# A helical minibinder on the strands of an archaeal NUDIX hydrolase

## The target and its site

The target is a NUDIX hydrolase from Archaea, and the sequence shown may be only one domain of it. NUDIX enzymes typically cleave nucleoside diphosphates linked to another group. The binder is a 77-residue helical minibinder.

Target sequence: METTRHFTATVYIVESGAVALHHHDRLGIQVPPGGHVDRDELPHEAGLREVDEETGLDATLLDDTEPVDAPAGRVLPQPRHQMLYDIDVHGDGKVSHQHIDHVYYARVGTREIDPAGDDEADPSAWAWYDRSELRDSELDPDTVQLALEAINAAEPATGGYSGASGSDSPSSD

Starting binder sequence: RRREFRNVREVVFEAYDTYKEQGEEEGEEILREFLKENGLESNTEYFIARLREAAETGSKELVKSALWQLARILRFR

Modelled complex:
Amino acid sequence: METTRHFTATVYIVESGAVALHHHDRLGIQVPPGGHVDRDELPHEAGLREVDEETGLDATLLDDTEPVDAPAGRVLPQPRHQMLYDIDVHGDGKVSHQHIDHVYYARVGTREIDPAGDDEADPSAWAWYDRSELRDSELDPDTVQLALEAINAAEPATGGYSGASGSDSPSSD
Amino acid sequence: RRREFRNVREVVFEAYDTYKEQGEEEGEEILREFLKENGLESNTEYFIARLREAAETGSKELVKSALWQLARILRFR
Repeated sequence: METTRHFTATVYIVESGAVALHHHDRLGIQVPPGGHVDRDELPHEAGLREVDEETGLDATLLDDTEPVDAPAGRVLPQPRHQMLYDIDVHGDGKVSHQHIDHVYYARVGTREIDPAGDDEADPSAWAWYDRSELRDSELDPDTVQLALEAINAAEPATGGYSGASGSDSPSSD
Repeated sequence: RRREFRNVREVVFEAYDTYKEQGEEEGEEILREFLKENGLESNTEYFIARLREAAETGSKELVKSALWQLARILRFR
């Protein structure tokens, strides 16, 4: 039995130390923006498209990808993770279909959700979770871990202190 | 709203609770019907086995694991 695969993209969007997740009515769980990578689409483009459709927010990828001099090609924004998910799993445990999910982190400039798509979750289904809310949540463990990583990645390089003088101790919450 | 609303989380926990309270057949039928309604007939025996293991061991962690897997499948189908 062959195992077929296709790509998905997921984006954790951050604003002022919080990540947006929405209650997915059909699933009954909280999820970040994301969806399938279309046939003629690149994974990071799919991620940004899903953010726009689902939230209406203009997202800027947190992209640390090193440049590559490639006359016949170009480097793409590197996902922070690639996750493999079993999608079609049979009674004998054989897997015939999988998703390769490309996980990105991004900043947005506002928390005002106004979906650009027509059949998207109502803005009231969205909530912004800070670190403490994530740690105290009943969310999927990987969602918590990835959302916390996104918050960390979105902090300014001097996030724990400013200028030549220190701020509060990094070990205090 | 036009029909009874049943999300993945509700169905999985109802199947688990029903299995434990009323028996294997009753619990499994809930999940079988849901999987059929959502075009997941090829996955049925796999998820029935996941439900059976969770219910017979009394493991809410296994129920949640099955929920997350099924939710991902349906989200990105």

The structures here are modeled, and the binding effects are estimates drawn from them; no experiment has tested either.

The target's site is mostly strand. One stretch runs from H22 through G28, I29 and V31 to the glycine pair G34 and G35, and beside it lie Y85 to V89 and H99. Loops supply D25, R26 and L27 on one side, and E138, L139 and D140 on another. The surface therefore mixes greasy patches, exposed backbone and acidic side chains.

In the starting design, the binder's helix 4 covers most of this. W68 lies against I29 and D140, A71 against L27 and I29, I73 against I87, and F76 against G34, G35 and H99. K64 forms a salt bridge with E138, R72 hydrogen-bonds to Y85, and R75 bonds to the backbone of P32. From helix 3, N43 bonds to the backbone of I87 and Y46 covers V89. At the start of helix 1, the backbones of V8 and R9 pair with those of R26 and L27.

## Helix 4 across the strands

The first round combines S42T on helix 3 with A71F and F76L on helix 4. For binding to the target, the set is predicted to be strongly harmful, so the starting design remains the incumbent. T42 gains contact with D88 and H90, but F71 gives up L27, and L76 leaves the glycines for Y85 and I87. The backbone pairing of V8 and R9 and the K64 salt bridge also disappear. Phenylalanine is much larger than alanine, which may push the helix out of place, though the three substitutions cannot be separated.

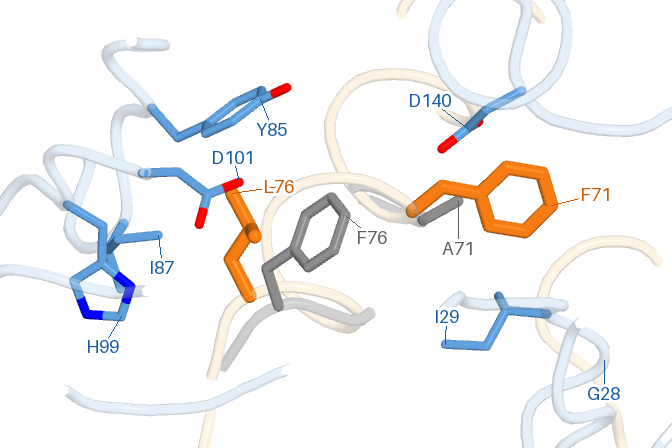
Close-up of F76L and A71F near I29, Y85, I87, H99 and D140 of the target, with the old binder laid onto the new pose; old side chains are gray, new ones orange and target residues blue. These views use one predicted model apiece and draw its polar contacts as dashes; the text follows the consensus of the predictions, so the two can differ.

The next round pairs L74E with F76Q, both on helix 4. Carrying them, the binder is predicted to be severely impaired in binding relative to the incumbent, which stays. L74 had only light contact with the target's L27, while F76 covered G34, G35 and H99. The model gives no trustworthy placement for the variant, so its new contacts cannot be read. A likely factor is the exchange of two nonpolar side chains for a charged and a polar one.

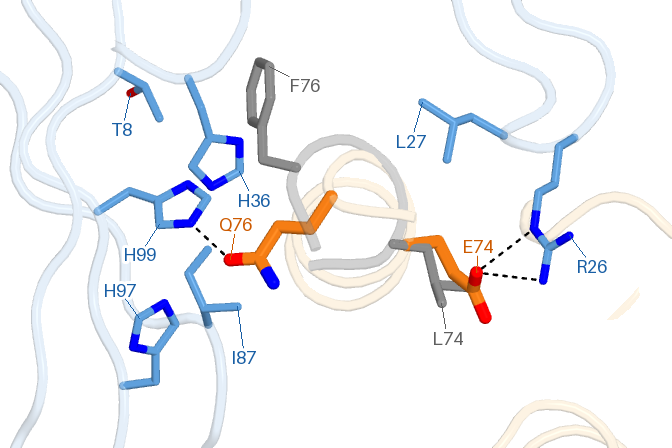
Close-up of L74E and F76Q, with target residues including R26, L27, H36 and H99.

Q69K is a single substitution on helix 4, at a residue that grazes the target's D86 and V89. Within the binder, this change is not predicted to alter affinity for the target appreciably, and the incumbent is kept. K69 still touches D86 only lightly and no longer reaches V89, while W68 gains a hydrogen bond to D140. With so little contact before or after, a small effect is unsurprising.

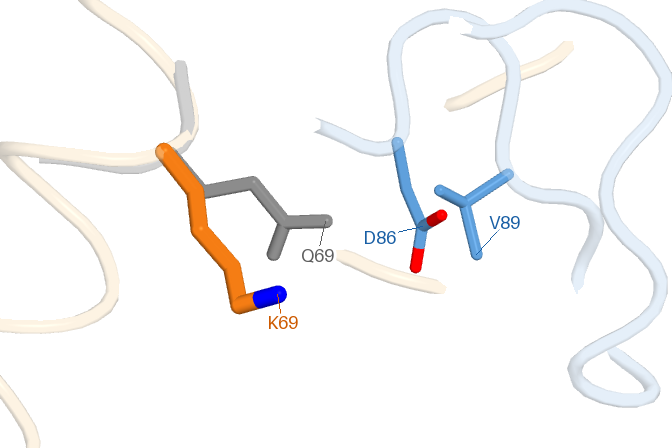
Close-up of Q69K beside D86 and V89 of the target.

## Helix 3 and the middle of helix 4

This round joins Y46D on helix 3 to W68F on helix 4. As long as both are included, the binder is predicted to outbind the incumbent, and the pair is carried forward. The listed contacts do not explain the gain: D46 still lies against V89, and F68 still lies against I29 and D140. Phenylalanine keeps an aromatic face with less bulk than tryptophan, which may suit this spot, but the round does not say which substitution helps.

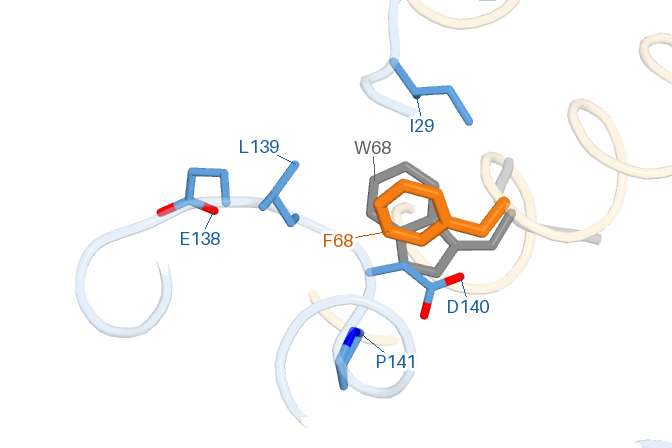
Close-up of W68F, with I29, E138, L139, D140 and P141 of the target.

R6M in the N-terminal loop comes together with Q69H and L74V on helix 4. When the three are introduced into the incumbent, binding to the target is predicted to improve, and all are carried forward. Position 6 has no steady contact before or after. H69 loses the hydrogen bond that Q69 made to the backbone of D86, whereas V74 settles against R26 and L27 and its backbone bonds to R26. Elsewhere, E45 reaches G91 and F76 loses H99. The firmer nonpolar contact at V74 may contribute, but the credit stays shared.

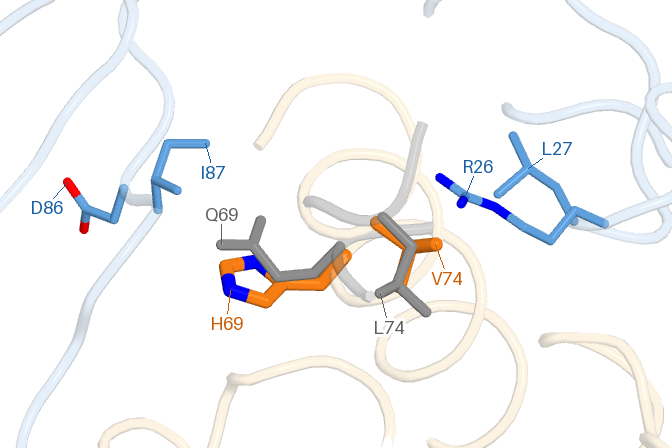
Close-up of Q69H and L74V, with R26, L27, D86 and I87 of the target.

Three substitutions follow: D46L on helix 3, and F68M and A71F on helix 4. The complex formed by the target and the binder bearing them is likely much looser than with the incumbent, which is retained. Before the change, D46 lies on V89, F68 on I29 and D140, and A71 on L27 and I29. Afterward the model cannot place the binder reliably. As in the first round, phenylalanine at 71 may simply be too large, although it again arrives in company.

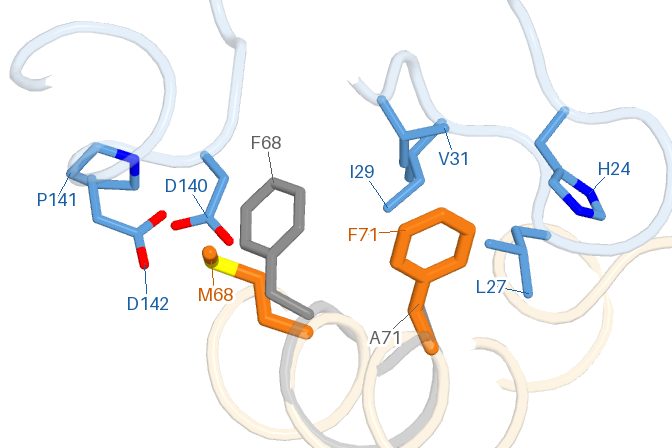
Close-up of F68M and A71F, the variant laid onto the earlier design's pose, with target residues including L27, I29, V31 and D140.

The following set is S42Y and D46E on helix 3 with A71R on helix 4. For binding to the target, it is predicted to be strongly harmful, and the incumbent stands. S42 had been hydrogen-bonded to D88, D46 had touched V89, and A71 had sat on L27 and I29; no dependable pose shows what replaces these. Arginine at 71 would bring bulk and charge to a nonpolar contact, a plausible but unisolated cause.

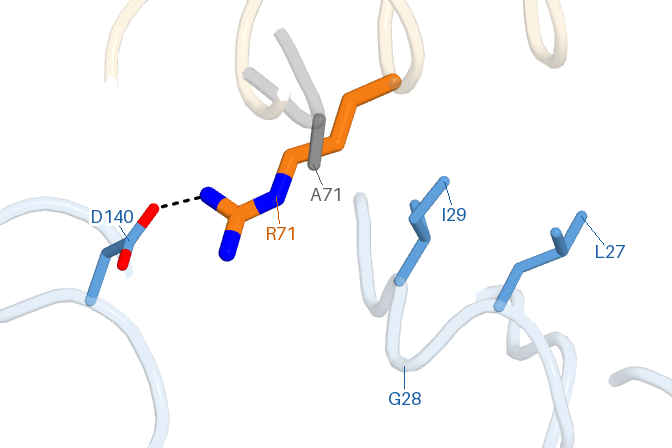
Close-up of A71R near L27, G28, I29 and D140 of the target.

## The polar rim and helix 1

S42D on helix 3 is tried with R72Q and R75K on helix 4. Carrying these, the binder is predicted to be badly impaired in binding relative to the incumbent, which is unchanged. In that design S42 bonds to D88, R72 lies on Y85 and forms salt bridges with D140 and D142, and R75 touches L27 and V31 while bonding to the backbone of P32. The variant's pose is too uncertain to trace each loss. Glutamine has no charge with which to keep the salt bridges, which probably matters here.

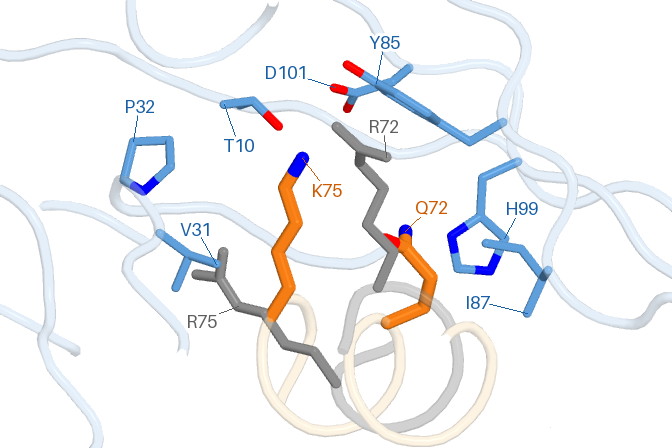
Close-up of R72Q and R75K, with target residues including V31, P32, Y85 and H99.

R3K in the N-terminal loop accompanies F76L on helix 4. Within the binder, this pair is predicted to lower affinity for the target greatly, and neither is kept. R3 has no steady contact to lose, while F76 covers G34 and G35 and its backbone bonds to H36. The new pose is unreliable, but suspicion falls on F76L, since leucine lacks the flat aromatic ring.

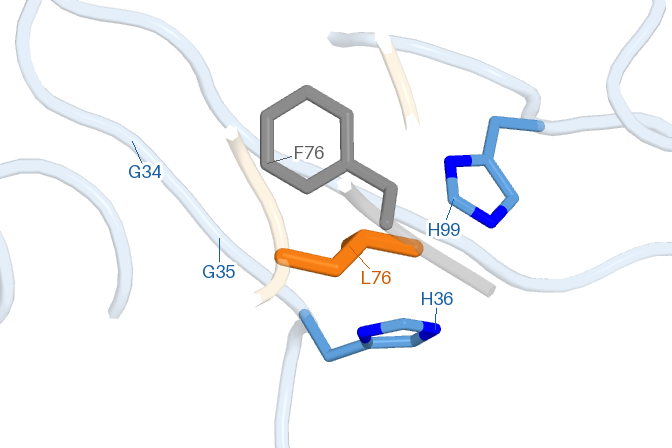
Close-up of F76L, with G34, G35, H36 and H99 of the target.

R9E at the start of helix 1 is combined with K60H on helix 4. As long as both are included, the binder is predicted to underperform the incumbent by a wide margin, so the incumbent holds. K60 makes no steady contact, whereas R9 lies on G28 and pairs through its backbone with L27. Reversing the charge at position 9 may be the problem, but the contacts do not show why, and the variant has no convincing pose.

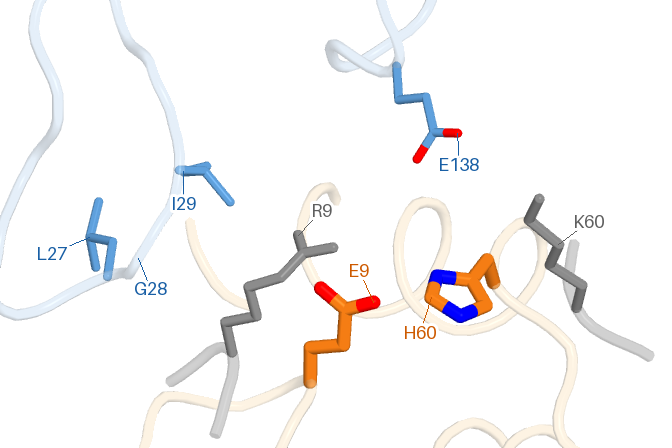
Close-up of R9E and K60H, the variant laid onto the earlier design's pose, with L27, G28, I29 and E138 of the target.

N43G on helix 3 is joined by K64F on helix 4. When they are introduced into the incumbent, binding to the target is predicted to weaken greatly, and both are dropped. N43 had bonded to the backbone of I87, and K64 had formed a salt bridge with E138. Neither glycine nor phenylalanine has a side chain able to replace those polar contacts, which fits the result even though the modeled pose is not dependable.

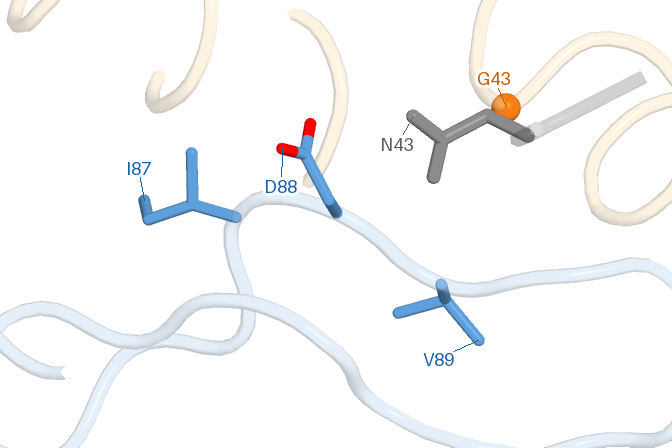
Close-up of N43G beside I87, D88 and V89 of the target.

## Helix 3 and the first loop

D46Y acts alone, at the helix 3 position facing V89. The complex formed by the target and the binder bearing it is likely tighter than with the incumbent, and Y46 is carried forward. Both side chains lie against V89, but tyrosine offers more nonpolar surface, a reasonable explanation for the gain. F68 also reaches P141 and F76 regains H99, while N43 loses its bond to I87 and E45 its contact with G91. This restores the starting residue, so the earlier gain with Y46D and W68F probably owes more to W68F, though the surroundings have changed since.

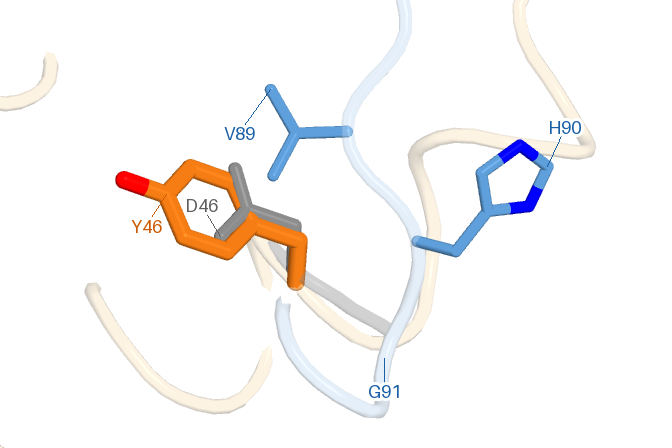
Close-up of D46Y, with V89, H90 and G91 of the target.

N7S in the loop, R9N on helix 1 and S42G on helix 3 are introduced together. For binding to the target, they are predicted to be harmful, though less drastically than many other sets, and the incumbent remains. S7 loses N7's hydrogen bond to the backbone of D25 and only skims its neighbors. N9 retains the contacts of R9 with L27 and G28. G42 loses the bond to D88. R72 exchanges its bond with Y85 for a salt bridge with D101, and N38 gains a bond to R26. The shorter side chains at 7 and 42 are the likelier causes, still unseparated.

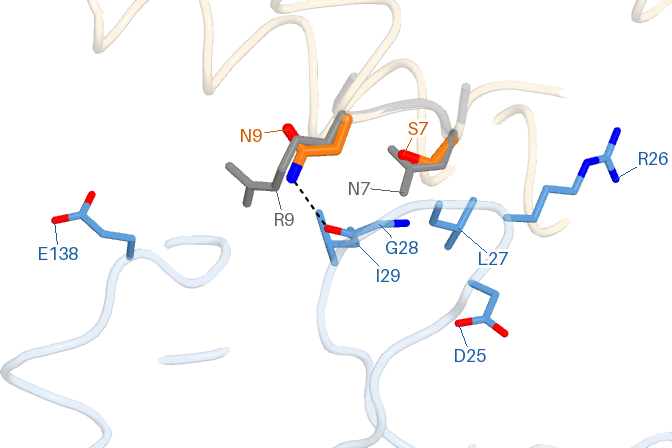
Close-up of N7S and R9N, with target residues including D25, R26, L27 and G28.

R1H in the N-terminal loop, R9H on helix 1 and R75I on helix 4 form the next set. Carrying them, the binder is predicted to be severely impaired in binding relative to the incumbent, which is kept. R1 touches nothing steadily. R9 bonds to the backbone of G28, and R75 to that of P32 while lying on L27 and V31. No firm pose emerges for the variant. Isoleucine's side chain cannot hydrogen-bond, so the P32 contact is a probable loss.

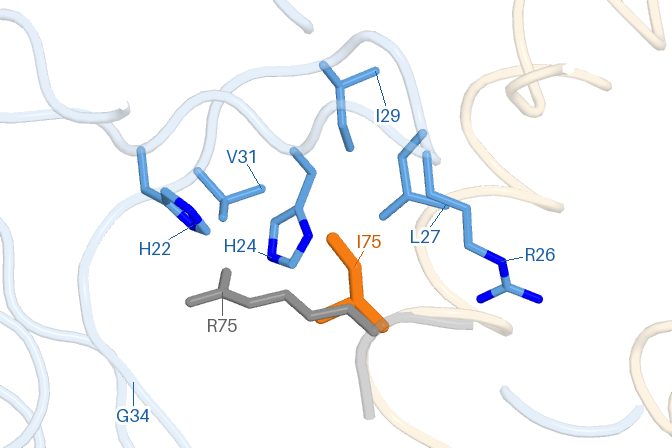
Close-up of R75I, with target residues including L27, I29, V31 and G34.

## The end of helix 4 and position 43

Y46S on helix 3 is combined with R72P and F76W on helix 4. Within the binder, the three changes are predicted to decrease affinity for the target sharply, and the incumbent is unchanged. They replace a tyrosine on V89, an arginine bonded to Y85, and a phenylalanine spanning G34, G35, H36 and H99. The model finds no settled arrangement. Proline tends to break helices, so R72P alone could disturb this region, but the round does not test it alone.

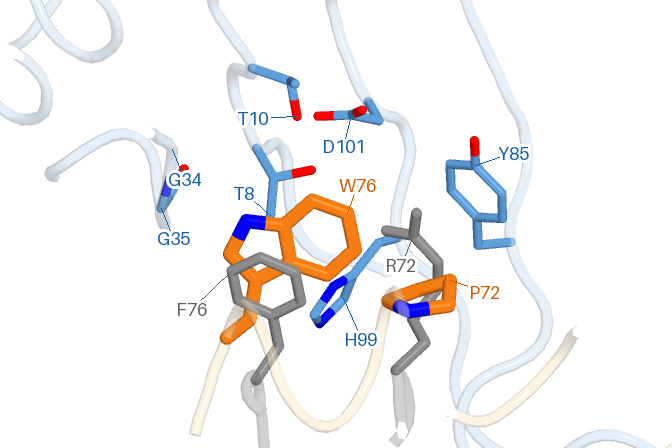
Close-up of R72P and F76W, with target residues including G34, G35, Y85 and H99.

R72Q, V74F and F76Y all fall on helix 4. As long as they are included, the binder is predicted to underperform the incumbent by a large margin, and none is adopted. Q72 still lies on Y85 but loses the hydrogen bond. F74 keeps R26 but gives up L27 and the backbone bond. Y76 retains G35, H36 and H99 while losing G34 and its backbone bond to H36. S42 also loses D88. Tyrosine's added hydroxyl may fit poorly beside the glycines, but the losses are spread across all three sites.

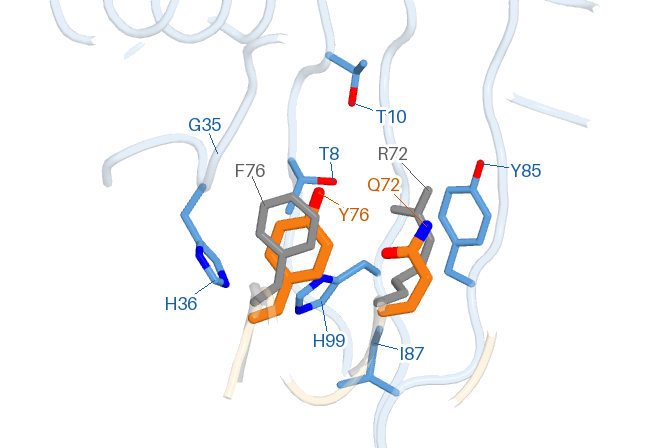
Close-up of R72Q and F76Y, with target residues including G35, H36, Y85 and H99.

N43Y is a single substitution on helix 3. When it is introduced into the incumbent, binding to the target is predicted to weaken greatly, so N43 is kept. N43 bonds to the backbone of V89; Y43 bonds instead to that of I87 and also lies against I87, D88 and V89. V74 loses its backbone bond to R26. The contacts at 43 grow, so they do not explain the result; the larger side chain may disturb the fit nearby.

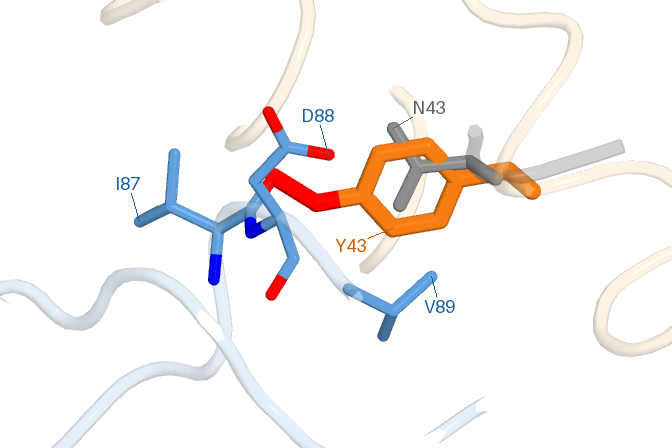
Close-up of N43Y beside I87, D88 and V89 of the target.

## The resulting complex

The best design is the incumbent established by D46Y. It differs from the start by R6M, W68F, Q69H and L74V, and its predicted binding is far better.

Final binder sequence: RRREFMNVREVVFEAYDTYKEQGEEEGEEILREFLKENGLESNTEYFIARLREAAETGSKELVKSALFHLARIVRFR

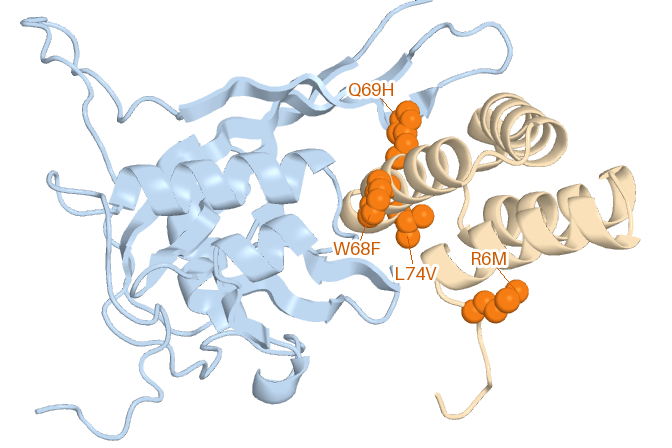
The whole final complex, with the target pale blue, the binder pale orange, and side chains that differ from the start shown as orange spheres.

## What this target wants from a binder

The predictions favor a helix 4 that is nonpolar where it crosses the strands. Position 76 wants phenylalanine over the G34 and G35 stretch: leucine, glutamine, tryptophan and tyrosine all appear in sets with large predicted losses, though never alone. Position 71 seems to want something small against L27 and I29, since phenylalanine and arginine accompany similar losses. Phenylalanine at 68 and valine at 74 belong to the best design, but neither is tested by itself.

Around this core, the predictions favor specific polar contacts. Arginine suits 72, near Y85 and the acidic residues, and 75, at the P32 backbone. Lysine at 64 answers E138. Serine at 42 can bond to D88, and asparagine at 7 to the backbone of D25. Because the alternatives at these positions were all tried in combination, each preference is provisional.

The clearest single-substitution evidence is on helix 3. Asparagine is favored over tyrosine at 43, and tyrosine over aspartate at 46, against V89. At position 9, arginine is the safer choice, although asparagine can keep its contacts. The things to avoid are bulk at 71 or 43, lost aromatic cover at 76, and the removal of polar side chains that reach the target's backbone or acids. More contact is not enough by itself, as N43Y shows.